Fitting a minibinder to an S-protein homolog

How can a small helical protein hold on to a surface that mixes greasy, polar and charged groups? The site on this target, an S-protein homolog from Macleaya cordata, poses that problem across a set of strands and their neighbouring loops. Covering nonpolar groups is generally rewarding, but polar groups that lose their water need new partners.

Target sequence: MAGGRGLKLPLSSMSLIVLVLALSSSSNWCPSAYGFWEIYFDRIQVWVYNELDTNTPLTIHCKSKDDDLGEHTLSFDQNWNWDFSINIWKTTLFWCNMWWHDSNGQLIQASHDAYSAKRDWRHYCRGNCIWSIRKDGWYYGDQYKQETLMFTWDKQIQ

Starting binder, 63 residues: QLSERLRRRLQQMSPRRLRLFLEILQHRNGRRFGSGDDAEFDAEVRANPEETMAFIRRLLAAR

Computed backbone of the complex, before any changes:
């Protein structure tokens, strides 16, 4: 029940109601309680779009410490996405291997961190982290910001 | 009623980015706010998600 405190206010039926409401909400009250809760328990959504070209599928395989998200093959303009909560120590990490074959049949691949709480929390994206995968590399942004080149593909050996 | 500022921001987006934005808004968990400078747009979008989606659809149909 509400914790008792010495009362400085006049005791009337209105004062008693106001005091009870203040006591019941004082330790839990926050001007943005739902905002605070969302900050600590917000879901992150990572989106990966195949932007290579019309006839080139993209294969993606992502993992975290505890989860293997499996292989997903995307046609042009398709996406694959997943969501998660970051841990309170901000060590959440998803790394992805991605690959495709160019017009000559050569394997093009790279492995990079698609989400790192150290890199991304409060700095790069907060809710929707968006990868546009293009022939010259991995472009990164969110729904408002233009994506910018962040990673390139591994060098090819002839 | 979307603000003039939000409407202008959406009108300046490419069709690709408009389709992306629409898909994010349709996704159950995807309506959280964007990065810092866009927080005011994000608050308006969160308050008016269906009106925002309808406006984006009109922009895409007009291209």
């Amino acid at each position: 029940m509400a914790g008792g405190r010495g009362l400085k206010l006049p005791l009337s039926s209105m004062s008693l109601i106001v005091l009870v409401l203040a006591l019941s909400s004082s330790s839990n009250w926050c001007p943005s309680a739902y905002g605070f809760w969302e900050i600590y328990f917000d879901r992150i959504q990572v989106w990966v779009y195949n932007e290579l070209d019309t006839n080139t599928p993209l294969t993606i395989h992502c993992k975290s410490k505890d989860d293997d998200l499996g292989e997903h093959t995307l046609s042009f303009d398709q996406n694959w996405n997943w969501d998660f909560s970051i841990n309170i120590w901000k060590t959440t990490l998803f790394w992805c291997n991605m690959w495709w074959h160019d017009s000559n049949g050569q394997l093009i691949q790279a492995s990079h961190d698609a989400y790192s709480a150290k890199r991304d929390w409060r700095h790069y994206c907060r809710g929707n982290c968006i990868w546009s995968i293009r022939k010259d590399g991995w472009y990164y942004g969110d729904q408002y910001k233009q994506e910018t080149l962040m990673f390139t593909w591994d060098k090819q050996i002839q | 009623q979307l603000s003039e500022r939000l409407r202008r921001r959406l009108q300046q987006m490419s069709p690709r980015r408009l389709r992306l934005f629409l898909e994010i808004l349709q996704h159950r968990n995807g309506r959280r706010f964007g990065s810092g400078d866009d927080a005011e747009f994000d608050a308006e979008v969160r308050a008016n998600p269906e009106e925002t989606m309808a406006f984006i659809r009109r922009l895409l149909a007009a291209r």

All structures and outcomes here come from computation, and none from experiment. Each trial makes one or more swaps in the template, the best design so far, and is compared with it. Of the residues named below, those numbered up to 42 are the binder's, and those from 43 onward are the target's.

At the start, the binder's second helix lies across target Trp47, Tyr49 and Ile130. Its first and third helices, and the long loop after the second, reach target Tyr144.

Problem: What happens when Phe21 to Tyr, in the second helix, is combined with Phe33 to Arg, in the loop?

Solution: The pair is predicted to weaken binding. Phe21 lay against target Gln143 and Tyr144, and Phe33 against Arg126. The variant has no reliable pose, so its contacts cannot be read and neither swap can be singled out.

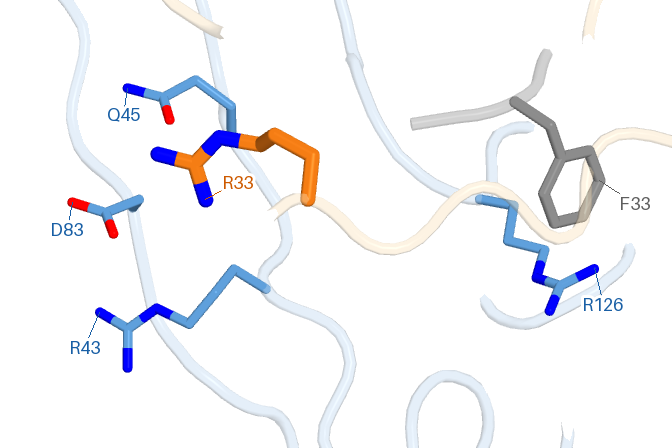
Phe33 to Arg, with the variant laid onto the earlier pose near target Arg43, Gln45, Asp83 and Arg126; in the close-ups the old side chain is gray, the new one orange and the target's residues blue. In every panel, a dashed line is a polar contact in that particular model; the description keeps to bonds found in a majority of the models.

Problem: How does Asp38 to Trp, in the loop, fare?

Solution: Predicted affinity decreases. Trp still touches target Tyr144 and removes a negative charge near Asp142, but binder Asp42 no longer rests against Tyr144. The bulky ring may crowd that neighbour.

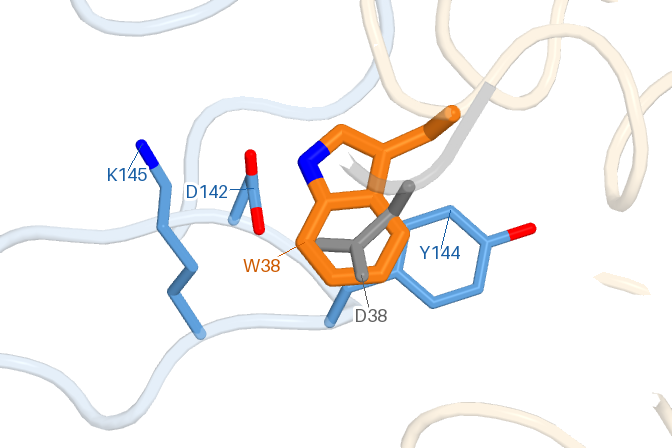
Asp38 to Trp, with target Asp142, Tyr144 and Lys145.

Problem: What follows from Leu20 to Tyr, in the second helix, together with Phe41 to Thr, in the third?

Solution: The modelled interaction gets much stronger, and this design becomes the template. Leu20 covered target Tyr49 and Ile130. Tyr covers them too, and also reaches Glu51 and Ser132 and hydrogen bonds to them, so a ring with a polar tip seems to suit this mixed patch. Thr41 touches Tyr144, as Phe did. This trial alone cannot divide the credit.

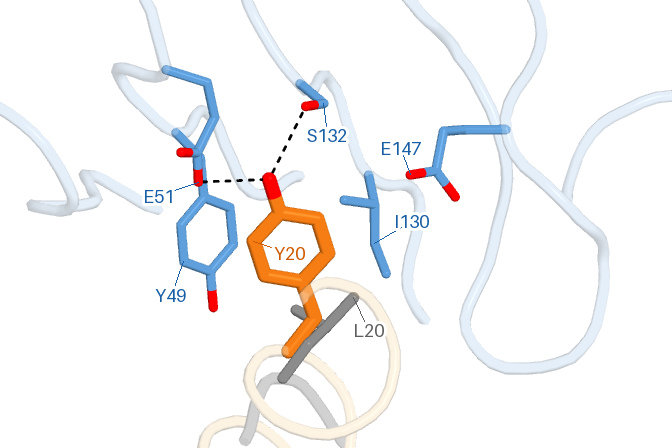
Leu20 to Tyr, with target Tyr49, Glu51, Ile130 and Ser132.

Problem: What does Asp38 to Glu do?

Solution: Predicted affinity is about the same, so the template stays. Glu keeps the contact with target Tyr144 and avoids the close approach to Asp142, but binder Arg9 and Arg17 lose some packing. Easing that repulsion brings no evident net gain.

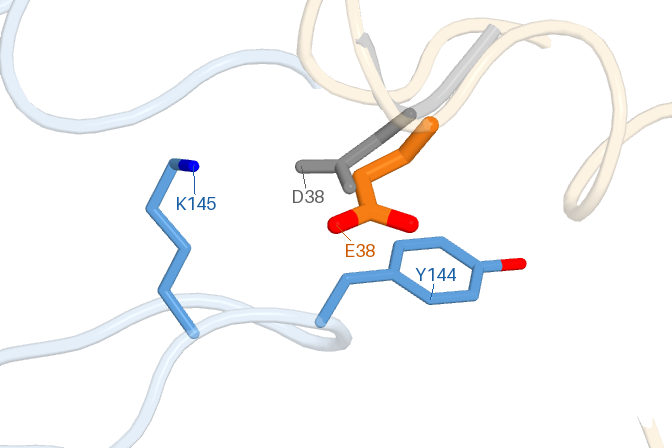
Asp38 to Glu, with target Tyr144 and Lys145.

Problem: What is the effect of Tyr20 to Phe?

Solution: The swap is predicted to impair binding. Phe still covers target Tyr49 and Ile130 but loses all contact with Glu51 and Ser132. Since only a hydroxyl has been removed, its hydrogen bonds probably supply part of the value of Tyr.

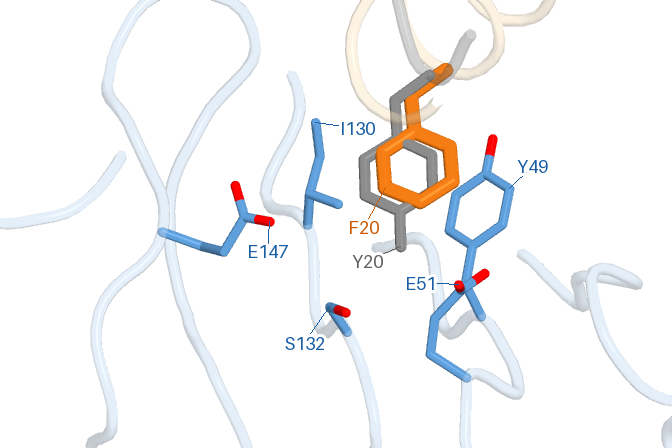
Tyr20 to Phe, with target Tyr49, Glu51, Ile130 and Ser132.

Problem: How does the design respond to Arg17 to Asp, in the second helix?

Solution: It is far less likely to bind, by the model. Arg17 formed a salt bridge with target Glu147 and a hydrogen bond with Gln146. No dependable pose emerges with Asp, plausibly because it sets one negative charge against another.

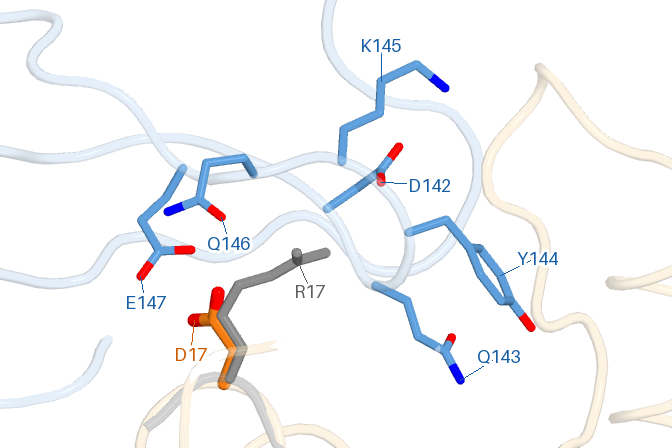
Arg17 to Asp, with the variant laid onto the earlier pose beside target Asp142, Gln146 and Glu147.

Problem: What comes of Arg19 to Ala, also in the second helix?

Solution: Predicted affinity decreases sharply. Arg19 formed salt bridges with target Glu51 and Asp77, whereas Ala makes no lasting contact. Binder Arg16 also loses its bridge to Glu51, which suggests that this acidic edge is left short of positive partners.

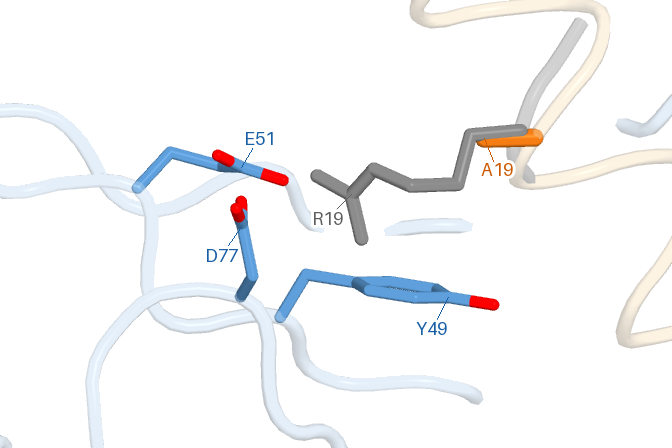
Arg19 to Ala, with target Tyr49, Glu51 and Asp77.

Problem: One turn along that helix, what does Glu23 to Arg bring?

Solution: Modelled binding barely changes, and Glu is retained. Its hydrogen bond to target Tyr49 gives way to packing on that ring, plus a salt bridge and a backbone hydrogen bond with Asp77. Either charge apparently finds a partner here.

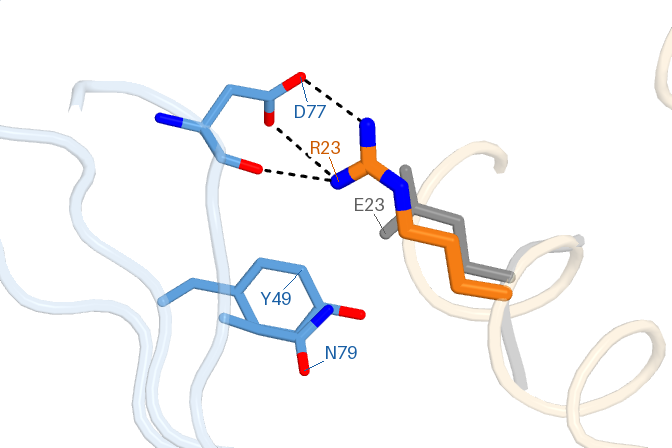
Glu23 to Arg, with target Tyr49, Asp77 and Asn79.

Problem: And Arg31 to Gln, in the loop?

Solution: Predicted affinity holds level, leaving the template as it is. Arg31 paired with target Asp83 and hydrogen bonded to Gln45, but sat near the positive Arg43. Gln instead bonds to the backbone of Arg43 and touches Gly127. Losing an attraction and a repulsion together may even out.

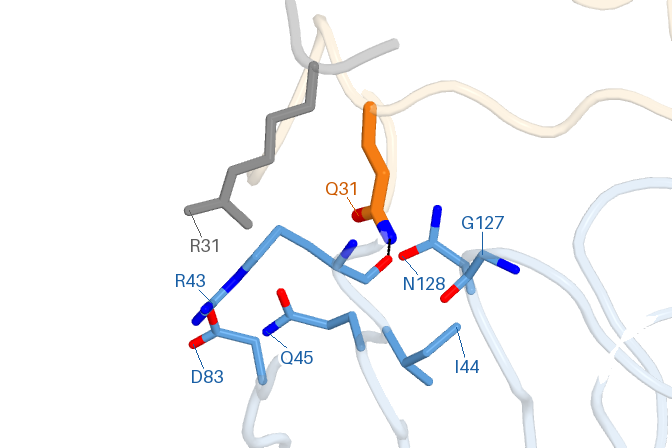
Arg31 to Gln, with target Arg43, Gln45, Asp83 and Gly127.

Problem: What if Arg9 to Glu, in the first helix, accompanies Tyr20 to His?

Solution: The modelled interaction gets weaker. Glu9 gives up the packing and backbone hydrogen bond that Arg made with target Tyr144. His20 keeps Tyr49 and a hydrogen bond to Glu51, but loses Ile130 and Ser132. Either swap could be responsible.

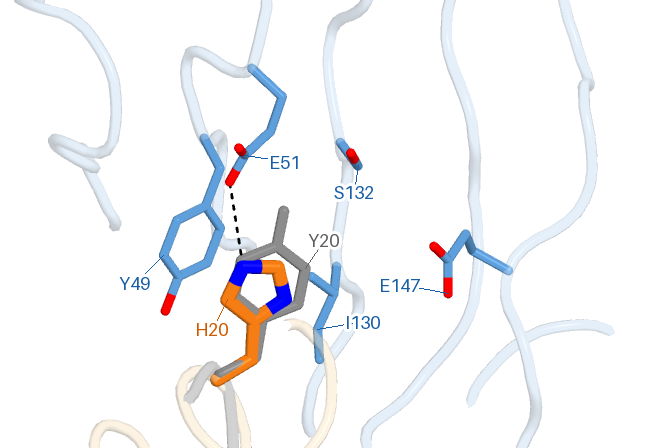
Tyr20 to His, with target Tyr49, Glu51, Ile130 and Ser132.

Problem: What happens with Arg17 to His?

Solution: The design is about as likely to bind, by the model, and the template keeps Arg. His replaces the salt bridge to target Glu147 with a hydrogen bond, and also bonds to the backbone of Asp142 and Gln143. A hydrogen bond donor seems to be enough here, even without a full positive charge.

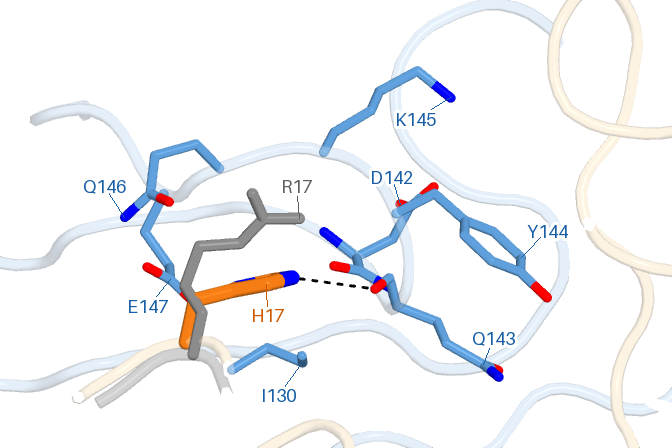
Arg17 to His, with target Asp142, Gln143, Gln146 and Glu147.

Problem: How do Arg17 to Phe and, in the loop, Arg32 to Leu fare together?

Solution: They are predicted to weaken binding. Phe17 rests on target Ile130 and Glu147 but offers no side-chain hydrogen bonds. Position 32 only grazes the target before and after. The pose also shifts, and binder Arg31 loses Gln45 and Asp83, so the cost cannot be assigned to one swap.

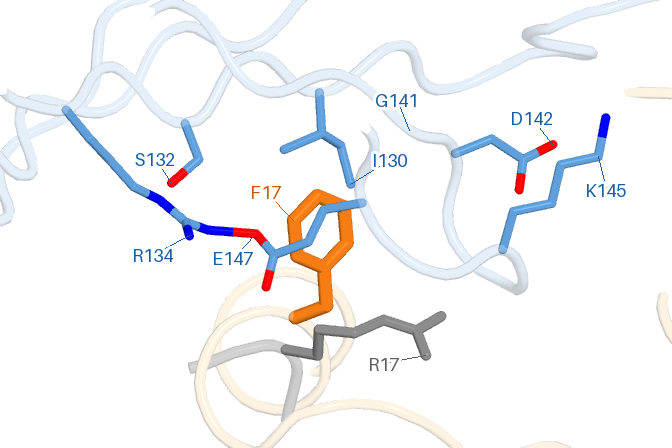
Arg17 to Phe, with target Ile130, Asp142 and Glu147.

Problem: What does Phe33 to Tyr change?

Solution: Predicted affinity is essentially unchanged, and Phe stays. In this template either ring merely brushes target Arg126 and Gly127, and the added hydroxyl finds no steady partner.

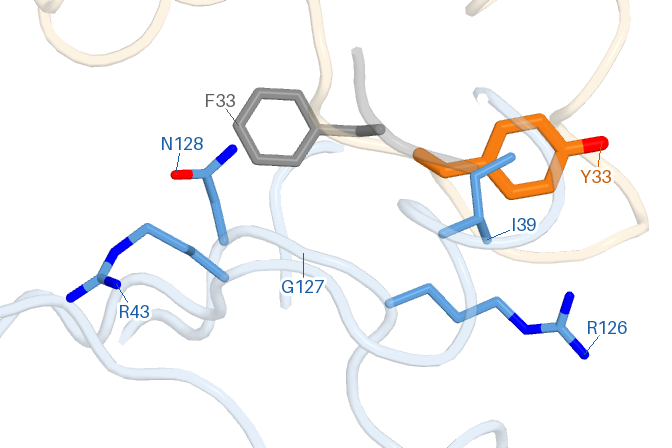
Phe33 to Tyr, with target Arg126, Gly127 and Asn128.

Problem: What is the result of Tyr20 to Ile?

Solution: Predicted affinity decreases. Ile touches only target Tyr49, giving up Glu51, Ile130 and Ser132. The branched side chain appears too short to span the patch, and it has no polar tip.

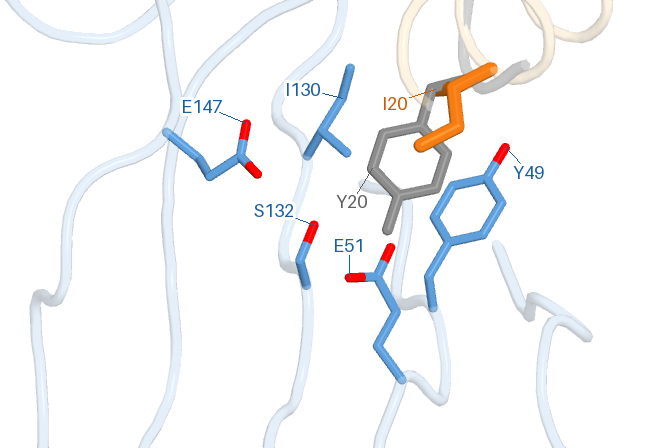
Tyr20 to Ile, with target Tyr49, Glu51, Ile130 and Ser132.

Problem: What follows when Arg19 to Glu is paired with Phe33 to His?

Solution: The modelled interaction gets much weaker. His33 gains packing on target Arg43 and Gln45 and hydrogen bonds to Gln45 and Asp83, while Glu19 loses the salt bridges to Glu51 and Asp77. Since Ala at position 19 was very costly alone, that position is the likelier cause, though His33 is not tested separately.

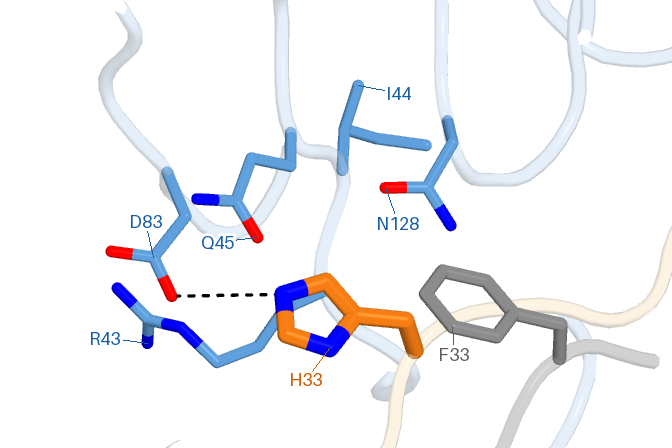
Phe33 to His, with the old binder laid onto the new pose near target Arg43, Gln45 and Asp83.

Problem: What about Arg16 to Lys, in the second helix, with Asp42 to Glu, in the third?

Solution: The pair is predicted to impair binding. Lys16 keeps the salt bridge to target Glu51 but leaves Arg134, shedding both packing and a like-charge approach. Glu42 meets Tyr144 as Asp did. Binder Tyr20 loses its packing on Glu51 and Arg31 its bond to Gln45, but the contacts do not show which swap is responsible.

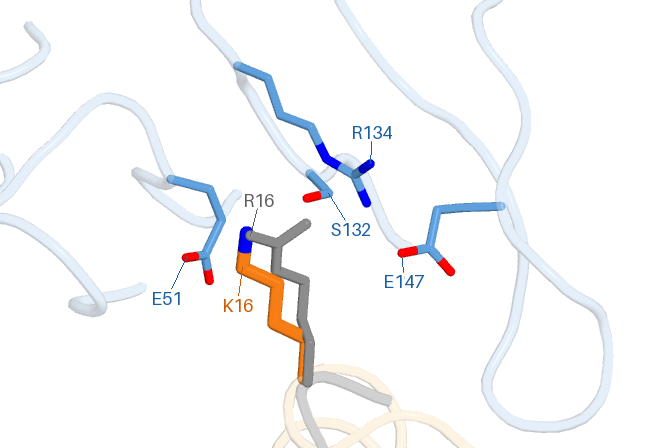
Arg16 to Lys, with target Glu51, Ser132, Arg134 and Glu147.

Problem: How does Phe21 to Glu turn out?

Solution: Predicted affinity decreases greatly. Glu still touches target Gln143 and Tyr144 and even adds hydrogen bonds to them, although binder Arg9 loses its bond to the Tyr144 backbone. Stripping water from a carboxylate near Asp142 probably costs more than the new bonds repay, and the broad aromatic surface is gone.

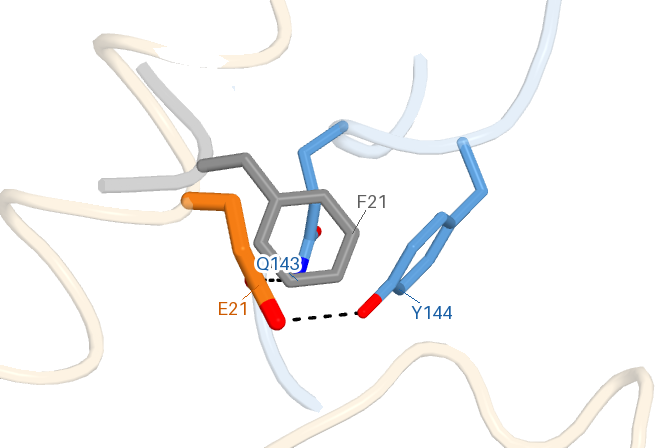
Phe21 to Glu, with target Gln143 and Tyr144.

Problem: What does Arg28 to Gln do at the end of the second helix?

Solution: It is predicted to strengthen binding, and this design becomes the template. Arg28 had no lasting target contact, whereas Gln hydrogen bonds to Gln45 and Asn128, so a shorter, neutral amide seems to match the target's own amides. Binder His27 gains a bond to Asn81, and Phe33 settles on Arg43 and Ile44. The gain comes despite Arg17 losing its salt bridge to Glu147 and Arg31 its bond to Gln45.

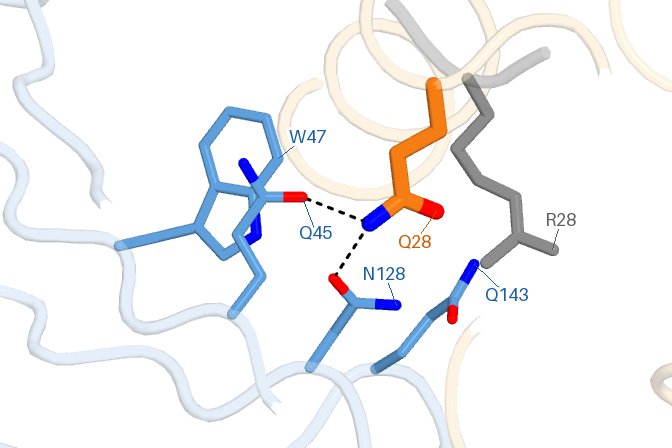
Arg28 to Gln, with target Gln45, Trp47 and Asn128.

Problem: What happens with Tyr20 to Leu, restoring the starting residue?

Solution: The design is much less likely to bind, by the model. Leu covers target Tyr49 and Ile130 but leaves Glu51 and Ser132, and renewed contacts from binder Arg17 do not compensate. Because Thr41 remains in place, this supports Tyr20 as a major source of the earlier paired gain.

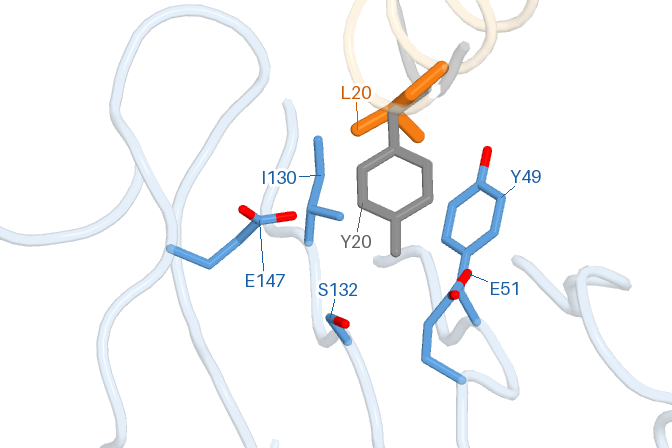
Tyr20 to Leu, with target Tyr49, Glu51, Ile130 and Ser132.

The best design overall carries Leu20 to Tyr, Arg28 to Gln and Phe41 to Thr. Its predicted affinity is far higher than that of the start, and the model is confident about its interface.

Final binder: QLSERLRRRLQQMSPRRLRYFLEILQHQNGRRFGSGDDAETDAEVRANPEETMAFIRRLLAAR

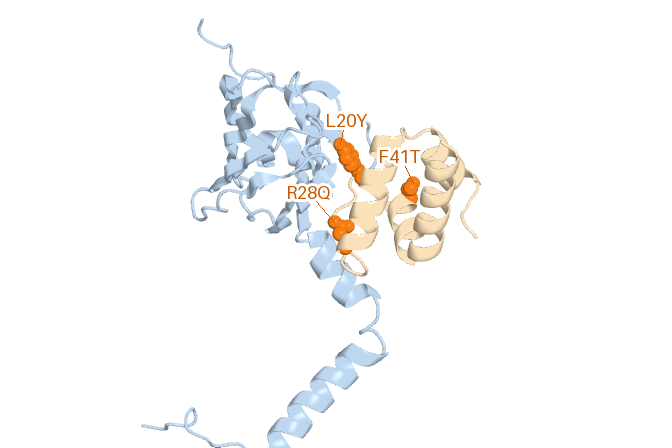
The whole final complex, with the target pale blue, the binder pale orange and the side chains that differ from the start as orange spheres.

What does this target want from a binder? The predictions favor a second helix with Tyr at position 20, its ring over target Tyr49 and Ile130 and its hydroxyl reaching Glu51 and Ser132. They favor Phe at 21 against Gln143 and Tyr144, a neutral amide at 28 beside Gln45 and Asn128, and a donor such as Arg or His at 17. They also favor keeping Arg19, although its salt bridges are not among the steady contacts of the final model.

Binder Ile24 and His27 cover target Trp47, while Arg9, Asp38, Thr41 and Asp42 gather around Tyr144, though most of these were never swapped alone. There is some latitude at positions 23, 31, 33 and 38. The predictions argue against acids at 17 and 21, removing the positive charge at 19, a purely nonpolar residue at 20, and the bulk of Trp at 38.